Biochemist: An arginine on a loop, near a short helical stretch, marks this site on the hemin receptor from Hyphomicrobiales, or possibly one domain of it. The binder is an antibody Fv.

Target: MRDPAIGPHNGKELELMLQGVKPLALFSAEDNMTPEAVGDVDFEPYVQSGRVLKFSQRLDGDRFETRIYCLPTEEWRAKLMLFIRQHIHDPSFRSVFSADDLHRLDGTLLGYSKDDIEAFIARIRSRRSAP

Starting Fv: VH: EVQLVESGPSLVKPSQTLSLTCSVTGDSVTSKLWNWIRKFPGNKLEFMGYIGQKGGTYYKPSLKSRISITRDTSKNQYFLQLNSVTAEDTATYYCARQIIETKKKKDALDYWGQGTSVTVSS VL: DIQMTQTTSSLSASLGDGITISCRASQDIYKFLNWYQQKPDGTVKLLIYYASKLQSGVPSRFSGSGSGTDYSLTISNLEQEDIATYFCQQMISPTLTFGGGTKLEIK

Backbone model:
């Protein structure tokens, strides 16, 4: 049995990707965030050299840019993640996928273990239940 | 302390498969990136490939069709197989640990084996 | 692939001298440049990472510098134990590449 307190790969995304542990990372760059607060500033040299691929997207109405980084062999993960985000507000799409389903899919694409994903979902459910 | 020791044949015939073992002590083969590097006569070094923490591999594109890097976590060893060797594969073969610490801007081969000399000759 | 060039293949110097070994990359490597020492007995050690950061246990008479495509290794106050071949290596691209090496000899 594992301690569910192990969180996401925050602050370690580039290192874990270069080590081959994490296939894909996602950042949300809001208009008022510094590069340090977004947390992806160190990726640029690796993107320029081709060691990491970069994808970015801003959907209509969003106050943030989604930035996705992946290993070259994991491009399919990035494309799937972008597709999901493009349809996240479509009622037909949401009738098939629950919020928990989407969190599991995101966590899987980002390279989290199933234990870490379920611990995260449990924390999200706990917050929704709090007064 | 981390130590890496290469072992395997010193002579391989053309068209055969070269198989080498790297035995690791002081660290786990599941904790870092584990490289194979070779040095040709004339002192030119060539990166061949590595195996990473989850067992994923990366190979130099020119070698991809004939190289395989694997590991045995129970013995704490990783392996090189190079198929269809020719005299151009004559080299000293090194295993090396790659350490990555992005906060320190560190990405380097910090421990190397002593190397094992392999001659490809009929 | 990123090509790494060490134009000086051999260098002679006297004990106590300072020397500089040059390395050039075919494109910007953003200071992700390492230096390695291979002794005559075949042992290889990391000296410098990220162009100028000294690996733990390496004497302070070794130093590195450079940016963009041009890098150098400086050894001050040469000692007998510094007889070796020195290789630069870039770490930023998927395929790692090494310079051709510079062999240091004592006059």
């Amino acid at each position: 049995m594992r301690d569910p307190a192990i969180g996401p790969h925050n602050g370690k995304e580039l290192e874990l990707m270069l080590q081959g542990v994490k296939p894909l990372a996602l950042f949300s760059a809001e208009d008022n965030m510094t590069p340090e607060a977004v947390g992806d500033v160190d990726f640029e040299p690796y993107v320029q050299s081709g060691r990491v691929l970069k994808f970015s997207q801003r959907l209509d109405g969003d106050r943030f840019e989604t930035r996705i980084y992946c290993l070259p062999t994991e491009e399919w993960r990035a494309k799937l993640m972008l597709f999901i985000r493009q349809h996240i507000h479509d009622p037909s799409f949401r009738s098939v996928f629950s919020a928990d389903d989407l969190h599991r899919l995101d966590g899987t694409l980002l390279g989290y273990s199933k234990d870490d994903i379920e611990a995260f979902i449990a924390r999200i459910r706990s917050r929704r239940s709090a007064p | 302390e981390v130590q890496l020791v290469e072992s395997g044949p010193s002579l391989v015939k053309p068209s055969q498969t070269l198989s080498l073992t790297c035995s690791v002590t002081g660290d786990s083969v599941t904790s870092k990136l584990w490289n194979w590097i070779r040095k040709f006569p004339g002192n030119k070094l060539e990166f061949m490939g590595y195996i990473g923490q989850k067992g994923g591999t990366y190979y130099k594109p020119s070698l991809k069709s004939r190289i395989s890097i694997t590991r045995d976590t129970s013995k704490n060893q990783y392996f090189l197989q190079l198929n269809s060797v020719t005299a151009e594969d004559t080299a000293t073969y090194y295993c090396a640990r790659q350490i990555i610490e992005t906060k320190k801007k560190k990405d380097a081969l910090d421990y190397w084996g002593q190397g094992t000399s392999v001659t490809v000759s009929s | 692939d990123i090509q790494m060039t060490q134009t000086t293949s051999s260098l002679s110097a006297s004990l106590g001298d300072g020397i500089t070994i040059s390395c050039r990359a075919s494109q910007d490597i953003y200071k992700f440049l390492n230096w390695y020492q291979q002794k005559p007995d075949g042992t290889v050690k990391l000296l410098i990472y990220y162009a100028s950061k000294l690996q733990s246990g390496v004497p302070s008479r070794f130093s590195g510098s450079g940016s963009g495509t041009d890098y150098s290794l400086t050894i001050s106050n040469l000692e007998q134990e510094d007889i070796a071949t020195y290789f630069c290596q870039q770490m930023i691209s998927p395929t790692l590449t090494f310079g051709g090496g510079t062999k240091l000899e004592i006059k």

Structural biologist: Numbering is sequential along each chain, so that arginine is Arg51. Residues labelled VH or VL are the binder's; all others are the target's. Every structure and binding effect here comes from calculation, not experiment.

Biochemist: Begin with VH E101K/D107T. VH Glu101 grazes Glu15, and VH Asp107 forms a salt bridge with Arg51. Does this damage binding?

Structural biologist: It doesn't; predicted binding is stable, and the starting design stays the baseline. VH Lys101 still grazes Glu15, while VH Thr107 loses the bridge and only brushes Tyr46. Either the bridge is dispensable or removing a negative charge near Glu15 compensates.

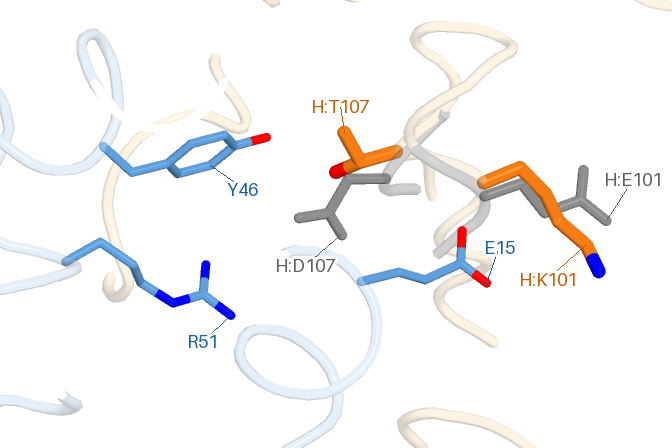
VH E101K/D107T near Glu15, Tyr46 and Arg51, with old side chains gray, new ones orange and target residues blue. Here and below, any dashes link polar atoms that lie close in one sampled model; the text goes by what most predictions agree on, which may be fewer bonds.

Biochemist: VH Thr102 lies against Leu14 and Glu15, hydrogen-bonding to Glu15 through backbone and side chain. VL Phe32 rests on Pro45 and Tyr46. What happens to affinity with VH T102W and VL F32Y?

Structural biologist: Predicted affinity falls sharply, and no reliable binding arrangement emerges. Tryptophan may be too bulky for the threonine's place, though the added tyrosine hydroxyl could also matter.

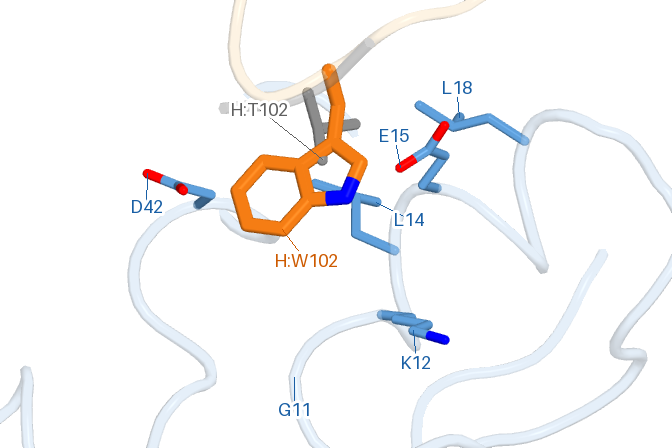
VH T102W with Leu14, Glu15, Leu18 and Asp42.

Biochemist: VH Leu33 touches Gln19. Is VH L33F with VL F32W, again at the Pro45 and Tyr46 contact, a downgrade?

Structural biologist: Yes, a large predicted downgrade, with no trustworthy pose. Both replacements add bulk, so crowding is plausible, but neither can be singled out.

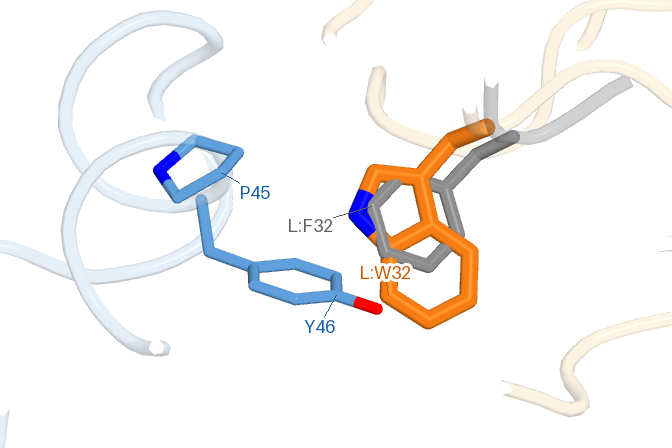
VL F32W beside Pro45 and Tyr46.

Biochemist: VL Ser93 skims Ser49 and Arg51, and VL Pro94 sits against Gly50 and Arg51. Is VL S93P/P94K a stronger binder or a weaker one?

Structural biologist: A weaker one, in the prediction. VL Pro93 meets Arg51, but VL Lys94 finds no lasting contact. VL Phe32 and Tyr30 gain Ser49, VL Tyr30 and Ile92 lose Pro45, and VH Lys103 takes over the Asp42 salt bridge from VH Lys105. Moving the proline may reshape CDR-L3, and lysine probably sits poorly near arginine.

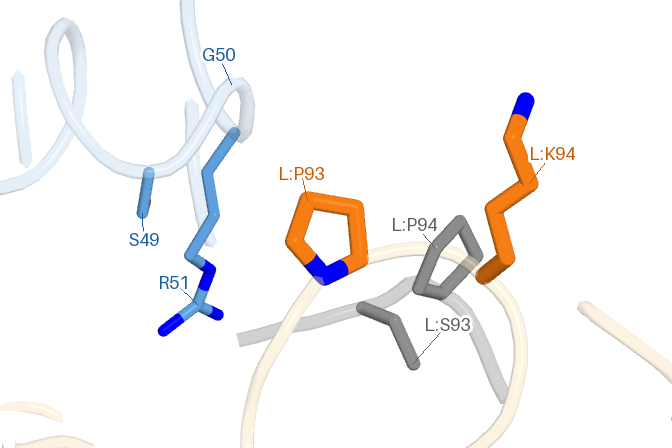
VL S93P/P94K by Ser49, Gly50 and Arg51, with the old binder laid onto the new pose.

Biochemist: VH Lys54 touches Val21 and hydrogen-bonds to its backbone, while VH Lys105 pairs with Asp42. Does VH K54L/K105Y hurt binding?

Structural biologist: It does; predicted binding suffers badly, and the placement becomes uncertain. Leucine's side chain cannot hydrogen-bond and tyrosine cannot form a salt bridge, so either loss might be responsible.

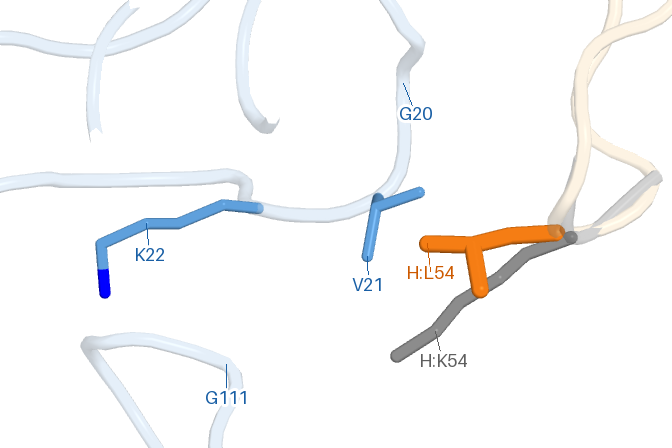
VH K54L near Gly20, Val21 and Lys22, with the mutant laid onto the earlier design's pose.

Biochemist: VL Ile92 nestles against Pro45, Tyr46 and Ser49, with a backbone hydrogen bond to Ser49. VL Ser93 is peripheral. How does affinity respond to VL I92L/S93L?

Structural biologist: It drops steeply in the model, leaving no dependable pose. Leucine branches farther from the backbone than isoleucine and may fit this patch poorly, or the extra bulk at VL 93 may interfere.

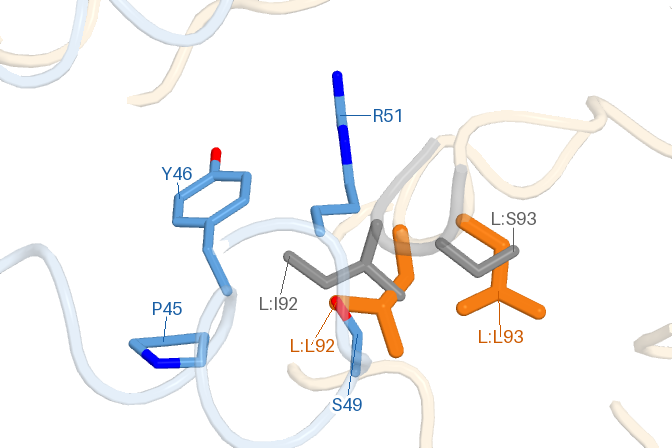
VL I92L/S93L with Pro45, Tyr46, Ser49 and Arg51.

Biochemist: VH Gln53 contacts Gln19 and Val21 and hydrogen-bonds to Gln19. VL Tyr30 leans on Pro45 and Gln48. Should VH Q53R with VL Y30F count as a downgrade?

Structural biologist: No, a predicted upgrade, and both replacements enter the baseline. VH Arg53 keeps those contacts and adds a backbone-to-backbone hydrogen bond with Gln19. VL Phe30 retains both partners, suggesting the hydroxyl is unnecessary. The extra bond may help, but the credit belongs to the pair.

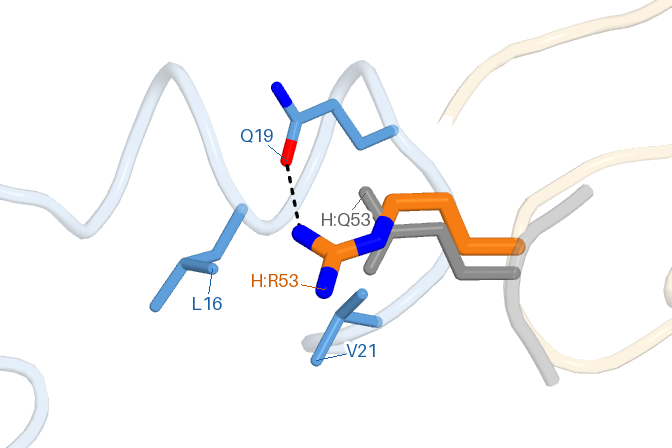
VH Q53R beside Leu16, Gln19 and Val21.

Biochemist: Take VH R53N with VL I92G, changing that Gln19 partner and the residue against Pro45, Tyr46 and Ser49. Stronger than the new baseline, or weaker?

Structural biologist: Far weaker by prediction, without a credible pose. Asparagine shortens the reach toward Gln19, and glycine removes a hydrophobic side chain entirely. This mutant alone cannot separate the two.

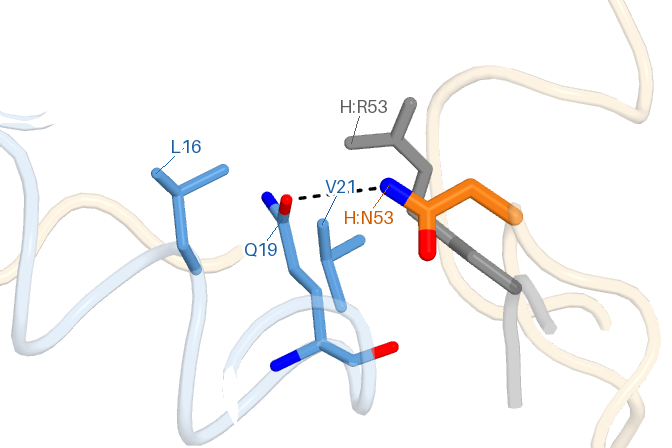
VH R53N near Leu16, Gln19 and Val21.

Biochemist: Does VH T102G with VL I92L damage binding? The old residues hold Leu14 and Glu15, and Pro45, Tyr46 and Ser49, respectively.

Structural biologist: It does, severely, in the prediction, and no convincing complex forms. Glycine gives up threonine's hydroxyl and methyl and may loosen CDR-H3. VL I92L now appears in two large losses, though never alone.

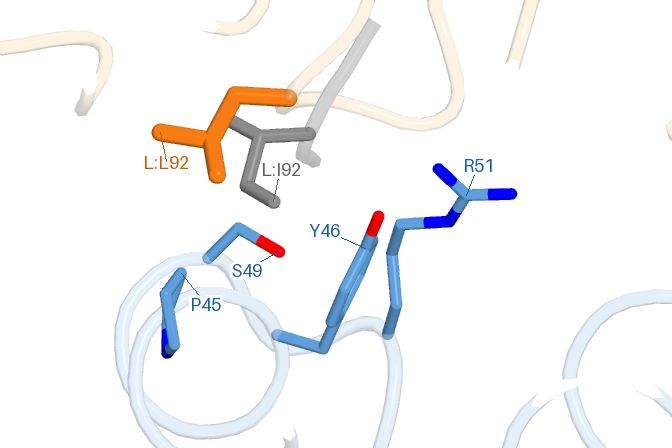
VL I92L among Pro45, Tyr46, Ser49 and Arg51.

Biochemist: What happens to affinity if VH R53N, at Gln19 and Val21, comes with VL S93G, where serine only skims Ser49 and Arg51?

Structural biologist: Predicted affinity holds steady, and the baseline stays. VH Asn53 keeps only Val21, while VL Gly93 remains peripheral. Since asparagine is tolerated here, VL I92G is the likelier cause of the earlier collapse, and the Gln19 bonds from VH 53 look optional.

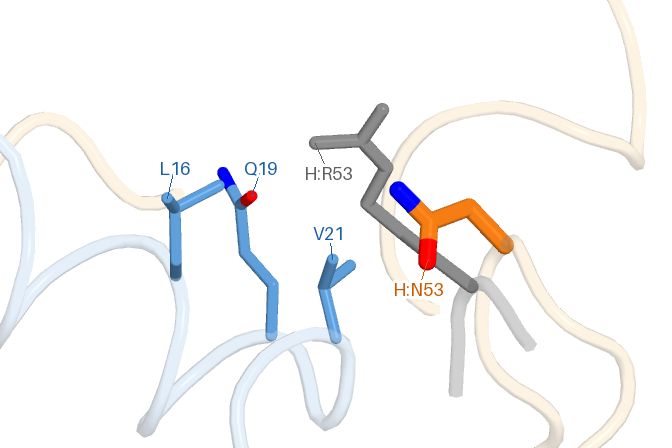
VH R53N with Leu16, Gln19 and Val21.

Biochemist: VH Gly52 hardly reaches Gln19, and VH Asp107 bridges to Arg51. Is VH G52N/D107E a downgrade?

Structural biologist: No, the prediction is an upgrade, and both are carried forward. VH Asn52 settles against Gly20, and VH Glu107 preserves the salt bridge. Asparagine may fill space beside the target's glycine, or the longer acid may reach Arg51 more comfortably.

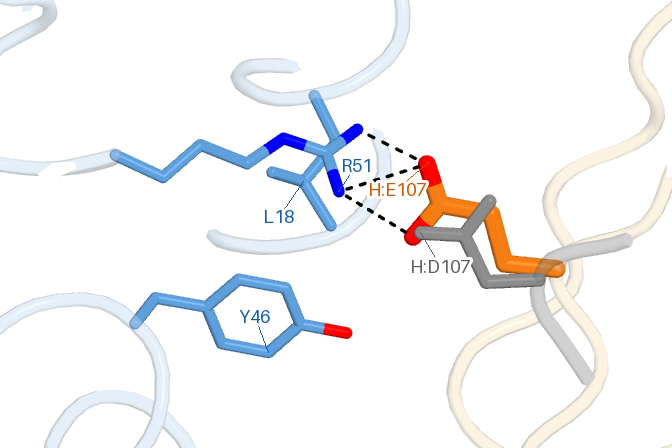
VH D107E near Leu18, Tyr46 and Arg51.

Biochemist: In this baseline, VH Leu33 touches Gln19 and VH Lys54 simply rests on Val21. Which describes VH L33R/K54M, stronger or weaker?

Structural biologist: Weaker, as modelled. VH Met54 keeps Val21. VH Arg33 hydrogen-bonds to the Leu18 backbone but brings positive charge close to Arg51. VH Asn52 also loses Gly20, and VH Arg53 its backbone bond to Gln19. Repulsion and a displaced CDR-H2 may outweigh the new bond.

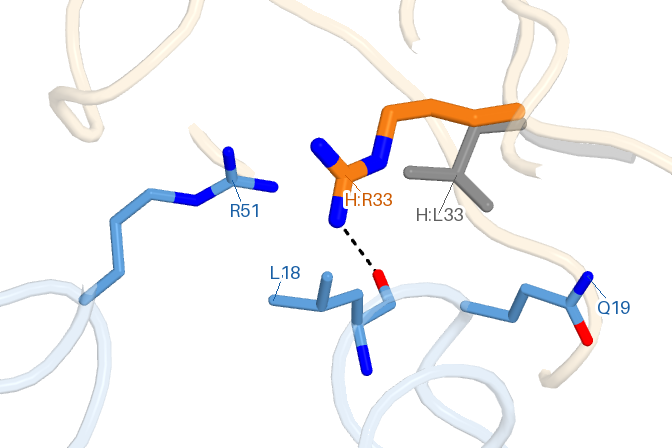
VH L33R with Leu18, Gln19 and Arg51.

Biochemist: VH Arg53 bonds to Gln19 and touches Val21, and VL Phe32 now contacts just Tyr46. Does VH R53Y with VL F32W harm binding?

Structural biologist: It does; predicted binding suffers. Both new residues keep the old contacts, and VH Thr102 loses Leu14, which explains little. A pose survives with VL Trp32, hinting that VH L33F contributed to the earlier collapse, although the baseline differs.

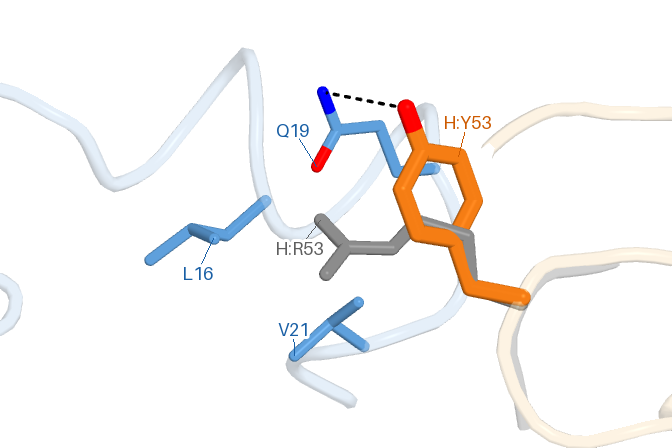
VH R53Y beside Leu16, Gln19 and Val21.

Biochemist: VH Asn52 touches Gly20, and VH Lys54 touches Val21. What does VH N52S/K54S do to affinity?

Structural biologist: Computed affinity is about unchanged, so the baseline stands. VH Ser52 only brushes Gln19 and Gly20, while VH Ser54 hydrogen-bonds to the Gly20 backbone, perhaps offsetting the lost packing. Lysine thus seems optional at VH 54, casting suspicion on VH K105Y in the earlier pair.

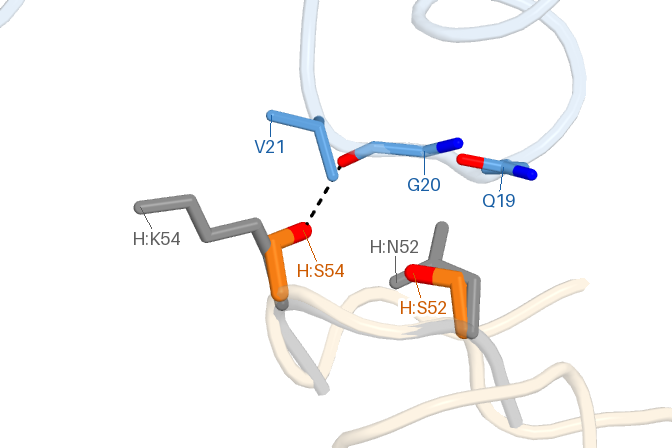
VH N52S/K54S near Gln19, Gly20 and Val21.

Biochemist: Which design is best overall?

Structural biologist: The one carrying VH G52N/Q53R/D107E and VL Y30F. It is predicted to bind far better than the start, with moderate confidence in the interface.

Final Fv: VH: EVQLVESGPSLVKPSQTLSLTCSVTGDSVTSKLWNWIRKFPGNKLEFMGYINRKGGTYYKPSLKSRISITRDTSKNQYFLQLNSVTAEDTATYYCARQIIETKKKKEALDYWGQGTSVTVSS VL: DIQMTQTTSSLSASLGDGITISCRASQDIFKFLNWYQQKPDGTVKLLIYYASKLQSGVPSRFSGSGSGTDYSLTISNLEQEDIATYFCQQMISPTLTFGGGTKLEIK

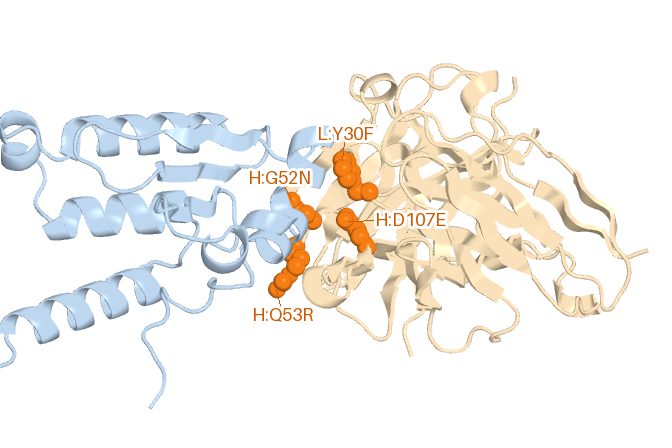
The final complex, with the target pale blue, the binder pale orange and side chains differing from the start as orange spheres.

Biochemist: So what does this target want?

Structural biologist: Paired replacements leave individual roles tentative. Along the Leu14 to Gln19 helix, the predictions favor a small hydroxyl-bearing residue at VH 102 and aliphatic ones at VH 33 and 100, though VH Ile100 is never varied. Around Pro45 to Ser49, they favor isoleucine at VL 92 and phenylalanines at VL 30 and 32, with VL Pro94 against Gly50 and Arg51. The backbone of VL Met91 also bonds to Arg51.

They favor VH Lys105 opposite Asp42 and VH Glu107 opposite Arg51, although that second bridge may be expendable. VH 52 to 54 accept several polar side chains along Gln19 to Val21. They disfavor mutants that put positive charge near Arg51, enlarge the rings at VL 32, add bulk at VH 33 or 102, or strip or reshape the side chains at VH 102 and VL 92.